The target is a nucleotidyltransferase domain-containing protein from Candidatus Desantisbacteria.

Target sequence: MKLFEEWQDRNEQGAKILKRCKAVLCDIVPNAELILYGSSARGKIDHESDIDILVLVNTLVDWNLTDTIRNAIYDISLEENVVISTIIREKSLWMSPDYCLLPLYQNINREGVMVK

Starting nanobody, numbered sequentially along the chain: QVQLQESGGGLVQAGGSLRLSCTASGRTDDLYAMGWFRQAPGKEREFVATVRLYTDRTDYADSVKGRFTISRDNAKNTVYLQMNSLKPEDTAVYYCAASDSADPLRDSYDLYWGQGTQVTVSS

Folding the sequences together gives this model.
């Protein structure tokens, strides 16, 4: 994964948006991890494209947790006038052998930016 | 690193008010929260108030709810603690604290600390 500090230096407003997301996520579920991926992770956040994030949590992911997280991220997306696309996974499942073979996992592991 | 500088402490009569200030300098972009703790003589340091820097959410210890208000000036990396209706039991050294963890400040370890400012509330 790429260093957040280096990505942040090129993306100051984007970093503020992502840190806001992380602060809200950690209020919902302790120790939530937030990973930026996709085109925004490779370059700069573009108002014409989605901000793609992966949320990793250390607890069971059910529809209640998913709904809570998506509503909170949606509120941020409205206030910041951006589109945020969110994937939410249990960390233990994401780190499992079945996930390690997926192209998305490999792309995130190579190009992803973990929000500090 | 982050440095915290408190000011505004002093001696005040019960029922009075004080306003504490804390200014952060250094790597302040890394901070998620700032807040206040206090330590009375012979007691452990206890949480007083916090504000989340990216969401503006606030939280207070039960003993100060309704009497104390935390606020901030984003442009100056400064937080304030307005303390109203002060009681002798509020007498303590008040410490500014900051966290670079996205988790809540009252649950965090590895906080940055100021040197403290004395607040004395007389009867």
């Amino acid at each position: 994964m790429k260093l957040f500090e280096e990505w942040q230096d090129r993306n100051e407003q984007g970093a503020k948006i992502l840190k806001r997301c992380k602060a809200v996520l950690c209020d919902i579920v302790p120790n939530a991890e937030l990973i930026l991926y996709g085109s925004s992770a490779r370059g700069k956040i573009d108002h014409e494209s989605d901000i793609d994030i992966l949320v990793l949590v250390n607890t069971l992911v059910d529809w209640n947790l998913t709904d809570t997280i998506r509503n909170a991220i949606y509120d941020i997306s409205l206030e910041e006038n951006v589109v945020i696309s969110t994937i939410i996974r249990e960390k233990s499942l994401w780190m499992s052998p079945d996930y390690c073979l997926l192209p998305l996992y490999q792309n995130i592991n190579r190009e992803g930016v973990m929000v500090k | 690193q982050v440095q915290l500088q408190e000011s505004g402490g002093g001696l005040v009569q019960a029922g009075g008010s004080l306003r504490l200030s804390c200014t952060a300098s250094g790597r302040t972009d890394d901070l998620y929260a700032m807040g206040w703790f206090r330590q009375a003589p012979g007691k452990e340091r206890e949480f007083v108030a916090t504000v989340r820097l990216y969401t503006d959410r606030t939280d207070y210890a039960d003993s100060v709810k309704g009497r104390f208000t935390i606020s901030r000036d984003n442009a100056k990396n400064t937080v304030y603690l307005q303390m109203n209706s002060l009681k002798p039991e509020d007498t303590a050294v008040y410490y500014c604290a900051a966290s670079d963890s996205a988790d809540p400040l009252r649950d965090s370890y590895d906080l940055y600390w100021g040197q403290g400012t004395q607040v004395t509330v007389s009867s």

All structures and binding effects here are computational predictions, and none was measured experimentally.

The first step, Y54D + R57Y in the binder's CDR2, sharply decreases predicted affinity. In the starting design, Tyr54 lies against target Lys19 and Arg20, while Arg57 forms a salt bridge with target Asp27. The variant gives up both that ring and that positive charge and cannot be placed reliably on the target, so the starting design remains the incumbent.

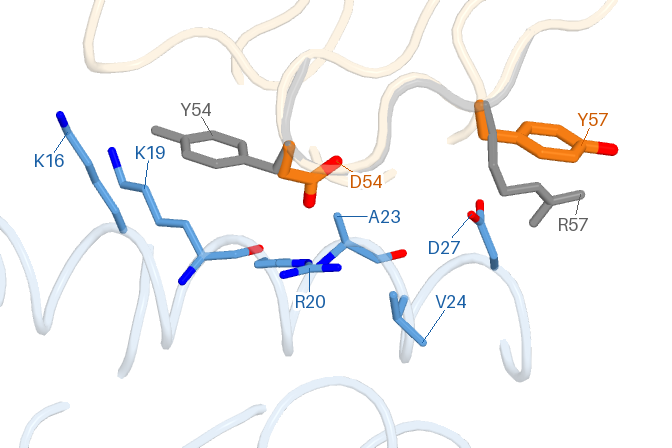
Y54D + R57Y laid onto the earlier pose, with old side chains gray, new ones orange and target residues, including Lys19, Arg20 and Asp27, blue. Each close-up shows one of several predicted models, with close polar atoms joined by dashes; the description keeps to bonds found in a majority of the models.

With Y32D in CDR1, the nanobody is predicted to bind far more weakly. Its Tyr32 rests on target Lys19, Ala23 and Lys116 and hydrogen-bonds to the Lys116 backbone. Aspartate might seem to suit the lysines, but no dependable binding mode emerges, suggesting that the ring's reach and surface matter more than complementary charge.

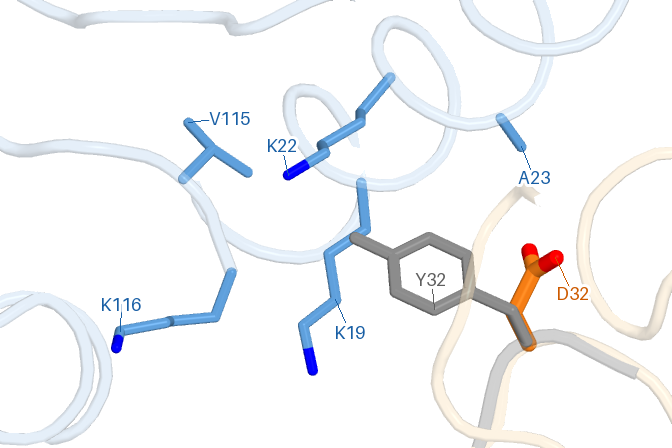
Y32D laid onto the earlier pose, near target Lys19, Ala23 and Lys116.

S101D in CDR3 leaves predicted affinity essentially unchanged. Neither serine nor aspartate makes lasting contact with the target, so the added charge has no evident partner. The mutation is not retained.

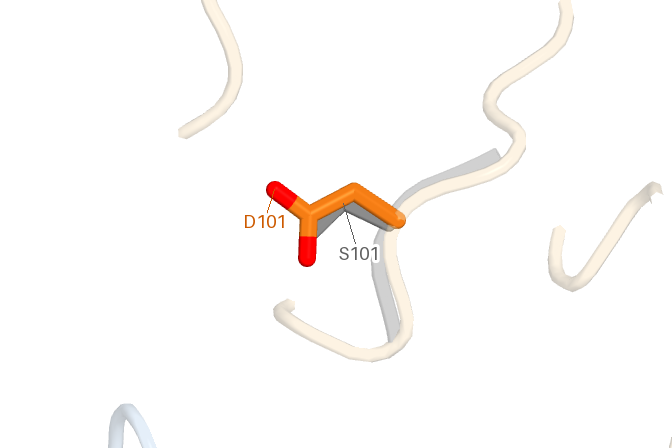
S101D, with no target residue near enough to be drawn.

Predicted affinity decreases steeply with Y54I. The contact of binder Tyr54 with target Lys19 and Arg20 gives way to an uncertain docking. A flat ring can lie along lysine and arginine side chains, and the shorter, branched isoleucine is probably a poor substitute despite being hydrophobic.

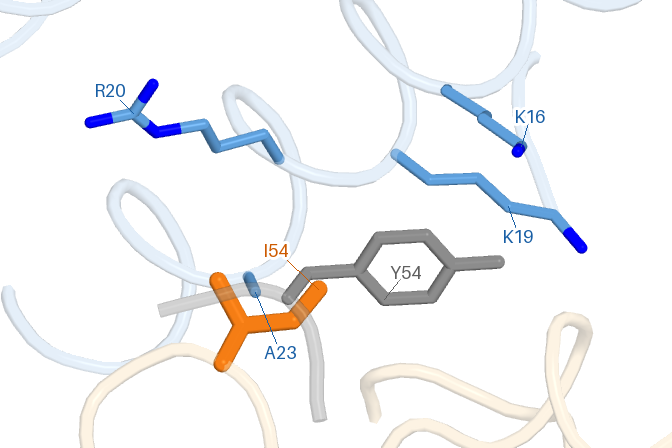
Y54I beside target Lys16, Lys19 and Arg20.

T55I + D103N + Y109E increases predicted affinity and becomes the incumbent. Binder Thr55 only grazes the target helix, whereas Ile55 settles against its Ala23 and Val24, a good nonpolar match. In CDR3, Asn103 keeps the hydrogen bond to the backbone of target Asn31 and adds one to its side chain, consistent with an amide's ability to both donate and accept. Binder Tyr54 also reaches target Lys16, while position 109 makes no stable contact in either form. The gain plausibly comes from positions 55 and 103, though no mutation is isolated.

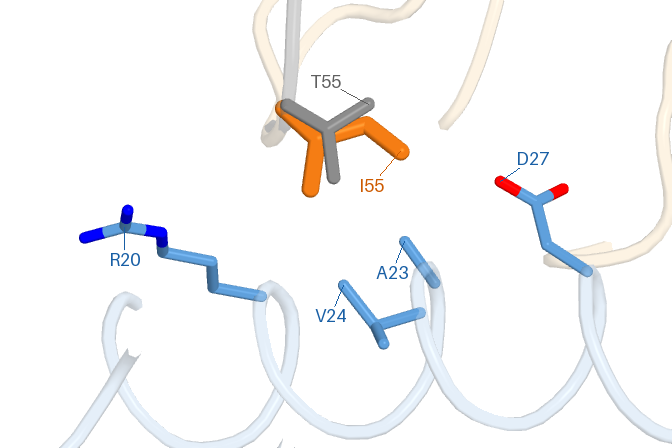
T55I beside target Arg20, Ala23, Val24 and Asp27.

The next step, Y54Q + S101L + N103H, yields a variant predicted to bind much more weakly. It replaces both the ring lying on target Lys16, Lys19 and Arg20 and the amide bonded to target Asn31, along with a serine that has no regular partner. With the resulting complex poorly defined, the loss cannot be apportioned.

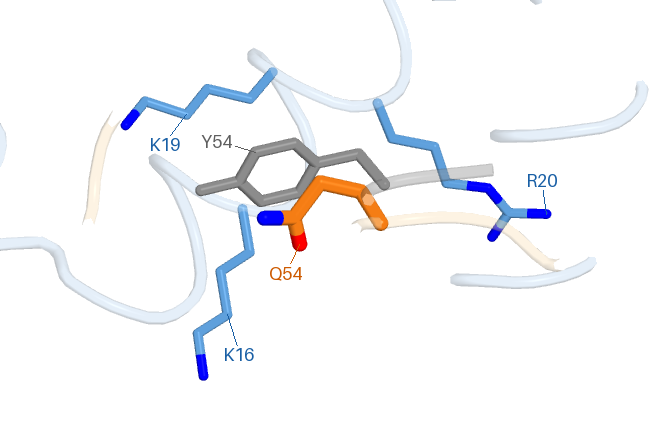
Y54Q laid onto the earlier pose, near target Lys16, Lys19 and Arg20.

D29E in CDR1 makes little difference to predicted affinity, and the incumbent stands. Either residue hydrogen-bonds to target Lys19 through its own backbone, which may explain why a longer side chain adds nothing.

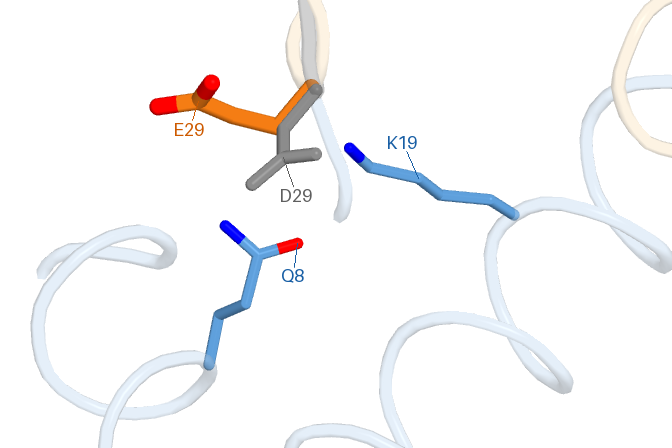
D29E with target Gln8 and Lys19.

Predicted affinity decreases with Y32F + D100Y. Binder Phe32 still covers target Lys19 and Ala23 and touches Lys116, while position 100 stays out of regular contact. Target Lys19 loses its hydrogen bond to the backbone of binder Asp29 and gains a salt bridge with binder Asp30, and binder Asn103 adds packing against target Asn31. The missing Tyr32 hydroxyl may matter, but these mixed changes give no clear explanation.

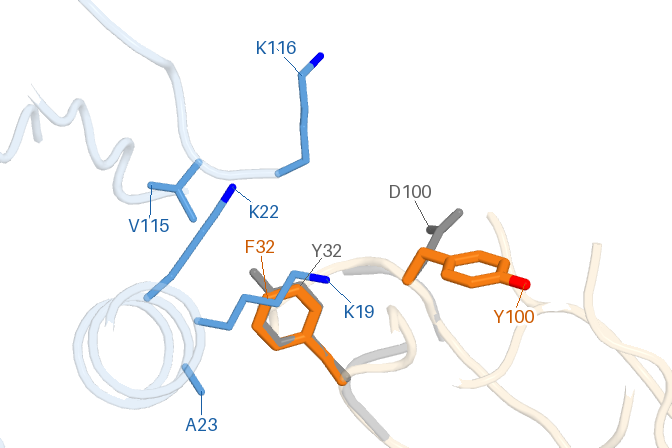
Y32F + D100Y, with target Lys19, Ala23 and Lys116.

The A33S + D107M variant is predicted to bind more tightly, and both mutations are carried forward. In CDR3, Asp107 has no persistent partner, but Met107 lies against target Pro30, which binder Asn103 now touches too. A flexible nonpolar side chain suits the proline ring. Binder position 33 makes no lasting contact before or after, although an indirect contribution remains possible.

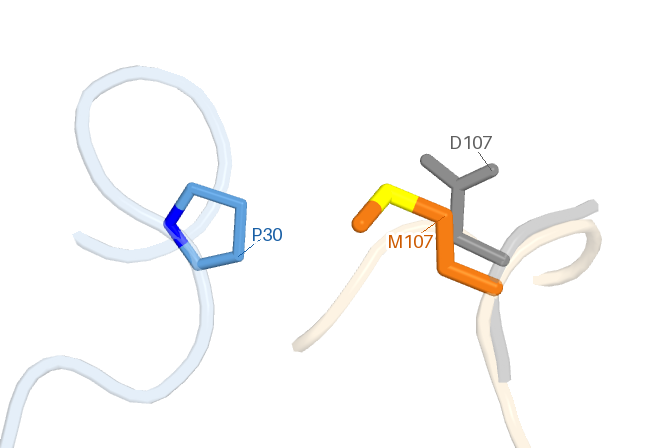
D107M beside target Pro30.

A102G leaves predicted affinity about level and is not adopted. Binder Ala102 sits against target Lys22 and Cys26, which glycine only brushes. Binder Met107 also loses target Pro30, while binder Arg52 gains a hydrogen bond to the backbone of target Ala23, perhaps offsetting these losses.

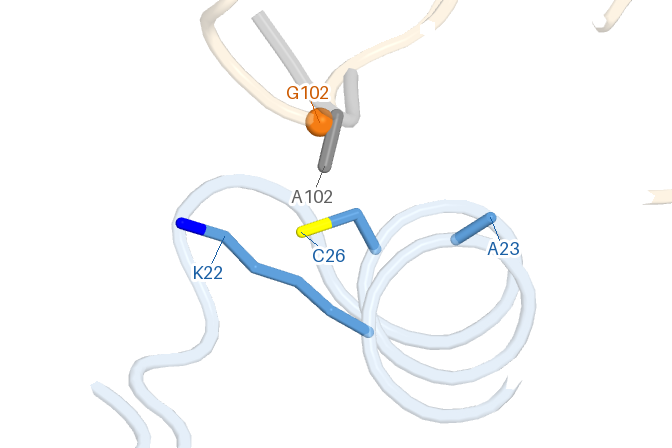
A102G beside target Lys22, Ala23 and Cys26.

D30W + A102E greatly decreases predicted affinity. In the incumbent, Asp30 just skims target Lys19 and Ala102 fits against target Lys22 and Cys26; the variant has no trustworthy placement. Glutamate may be too large and polar for the alanine's site, though the bulky tryptophan could also be responsible.

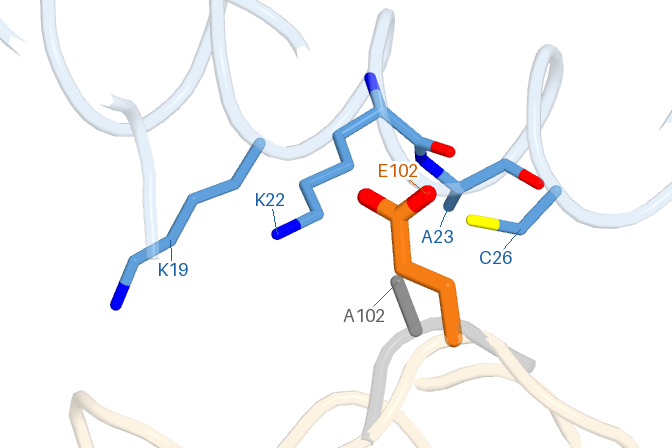
A102E laid onto the earlier pose, near target Lys22 and Cys26.

With Y32T + Y54K, the design is predicted to bind far more weakly. Both binder rings flanking target Lys19 disappear, and the docking becomes uncertain. Threonine probably cannot reach target Lys116 as Tyr32 does, and Lys54 would bring positive charge close to target Lys19 and Arg20.

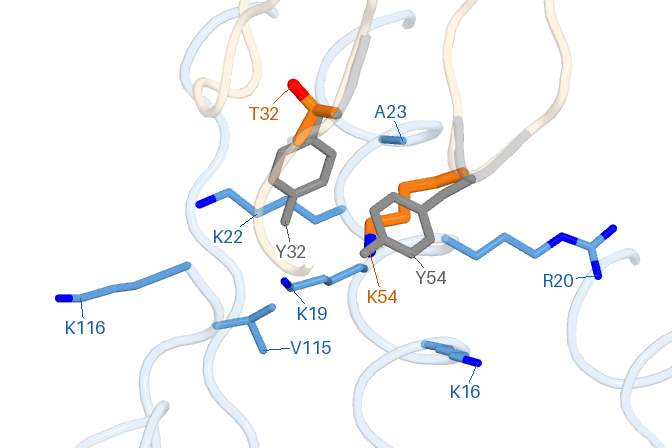
Y32T + Y54K laid onto the earlier pose, near target Lys19, Arg20 and Lys116.

Y54I + R57L brings a large decrease in predicted affinity. Here binder Ile54 does keep contact with target Lys19 and Arg20, but Leu57 scarcely meets target Asp27 and cannot replace the salt bridge. Binder Ile55 also loses its contact with target Arg20. Since Y54I alone is already very costly, the broken charge pair need not be the main cause.

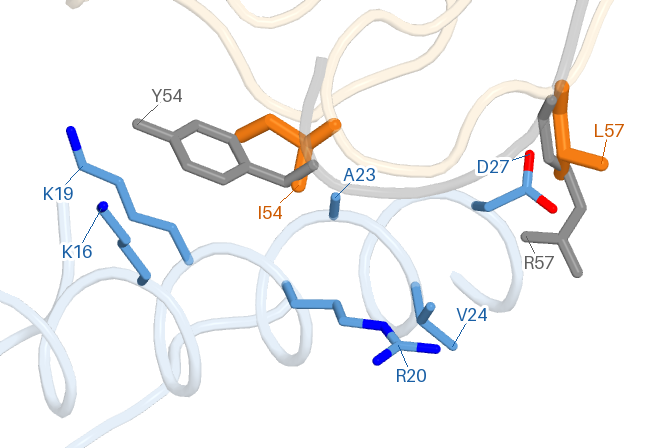
Y54I + R57L beside target Lys19, Arg20 and Asp27.

Predicted affinity decreases sharply for Y32W + A102E. No well-defined complex replaces the contacts of binder Tyr32 with target Lys19, Ala23 and Lys116, or of binder Ala102 with target Lys22 and Cys26. Both new side chains are larger, so crowding is plausible. Glutamate at 102 again accompanies a heavy loss, but is not tested alone.

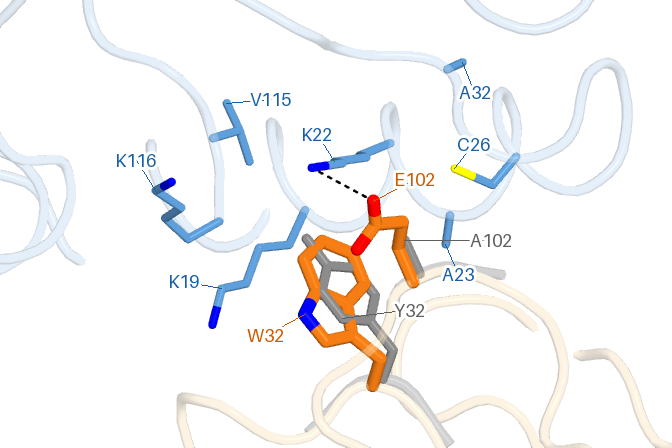
Y32W + A102E with target Lys19, Lys22, Cys26 and Lys116.

The N103Y variant is predicted to bind much more weakly. Binder Tyr103 touches target Cys26 and Asn31 and still hydrogen-bonds to the latter, but lacks asparagine's bond to the Asn31 backbone and its contact with target Pro30. Binder Met107 and Ile55 also lose target Pro30 and Arg20, respectively, suggesting that the large ring unsettles the wider fit.

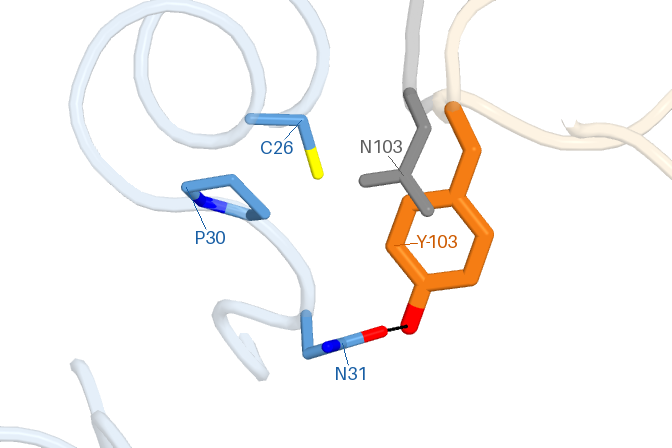
N103Y beside target Cys26, Pro30 and Asn31.

R52N in CDR2 increases predicted affinity and gives a new incumbent. Binder Arg52 forms a salt bridge with target Asp27, whereas Asn52 merely grazes target Ala23. Binder Ile55 loses target Arg20, but both it and binder Arg57 now pack against Asp27, and Arg57 keeps its own salt bridge. One reading is that two arginines crowd this carboxylate, and shortening one lets its neighbours fit better.

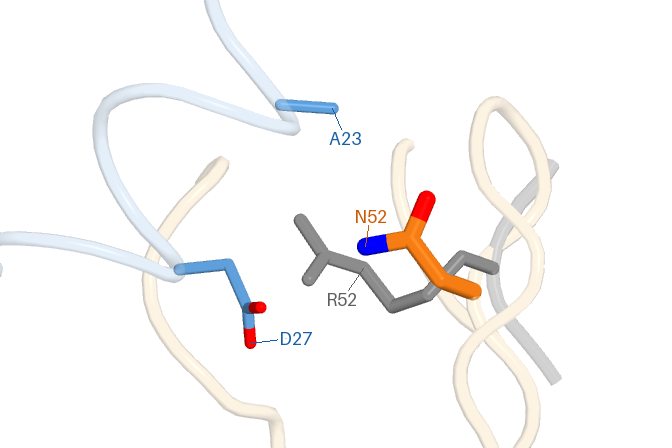
R52N with target Ala23 and Asp27.

Y32V + N52R + N103D decreases predicted affinity by a wide margin. It removes the binder ring that spans target Lys19, Lys22, Ala23 and Lys116, restores the long arginine at 52, and replaces the amide bonded to target Asn31. The variant has no reliable docking, and each mutation may contribute.

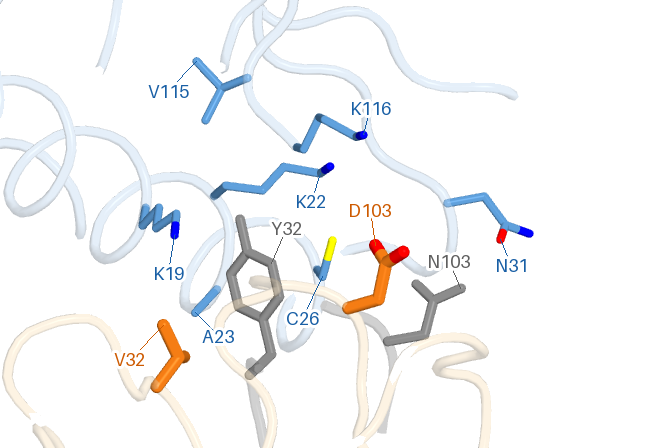
Y32V + N103D with target Lys19, Ala23, Asn31 and Lys116.

With Y32V + A102G, the nanobody is predicted to bind far more weakly. It loses the ring that reaches target Lys116 and the methyl against target Lys22 and Cys26, leaving its placement unresolved. Because A102G alone is roughly neutral in an earlier incumbent, the loss of binder Tyr32 is the likelier cause.

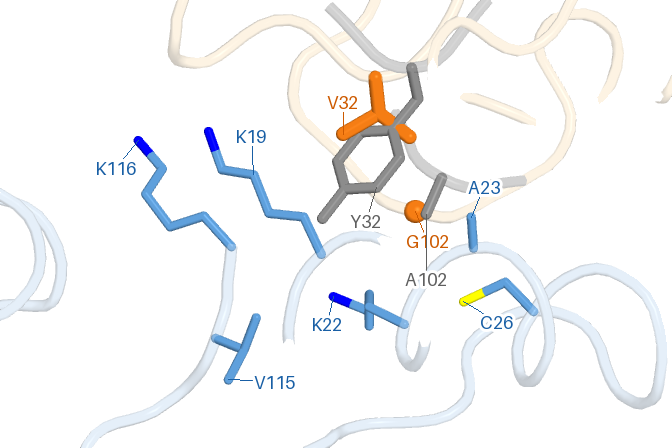
Y32V + A102G with target Lys19, Lys22, Cys26 and Lys116.

R57S decreases predicted affinity and is not kept. Binder Arg57 both lies against target Asp27 and pairs with its charge, while the short, neutral serine makes no sustained contact. With Arg52 already gone, this mutation leaves Asp27 without a salt bridge to the binder, which probably explains the loss.

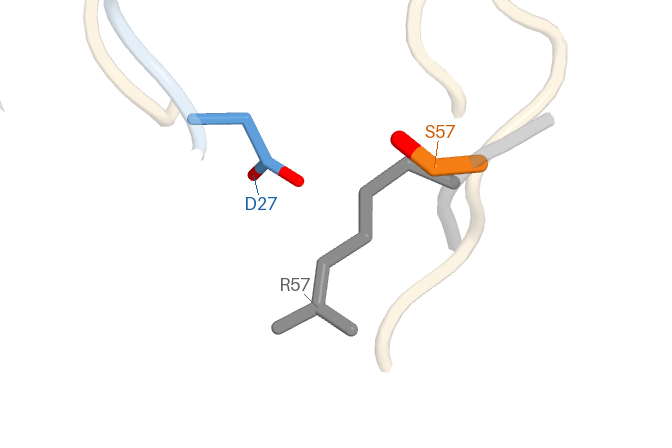
R57S with target Asp27.

The best design overall carries A33S + R52N + T55I + D103N + D107M + Y109E. It is predicted to bind much more tightly than the starting nanobody, through a confidently modelled interface.

Final sequence: QVQLQESGGGLVQAGGSLRLSCTASGRTDDLYSMGWFRQAPGKEREFVATVNLYIDRTDYADSVKGRFTISRDNAKNTVYLQMNSLKPEDTAVYYCAASDSANPLRMSEDLYWGQGTQVTVSS

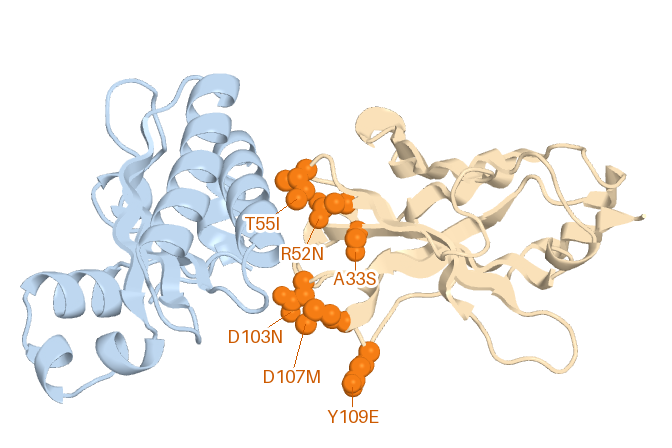
The whole final complex, with the target pale blue, the binder pale orange and side chains that differ from the start as orange spheres.

Against this target, the predictions favor tyrosines at binder positions 32 and 54. The first covers target Lys19, Lys22 and Ala23 and bonds to the Lys116 backbone, while the second lies along target Lys19 and Arg20. Further along that helix, they favor a nonpolar Ile55 against target Ala23 and Val24, and Arg57 paired with target Asp27, with asparagine preferred to a second arginine at 52. In CDR3, the favored arrangement is a small residue at 102 against target Lys22 and Cys26, a compact amide at 103 bonded to target Asn31, and methionine at 107 on target Pro30. Binder position 29 contributes through its backbone and accepts either acidic residue, while binder Ser33 and Glu109 have no demonstrated role.

The predictions argue against replacing either tyrosine, shortening Arg57, or putting a bulky ring at 103 and, less certainly, glutamate at 102. Charge matching alone is a poor guide here: the target's basic side chains appear to prefer aromatic packing at 32 and 54, and one well-fitted salt bridge to Asp27 is predicted to serve better than two.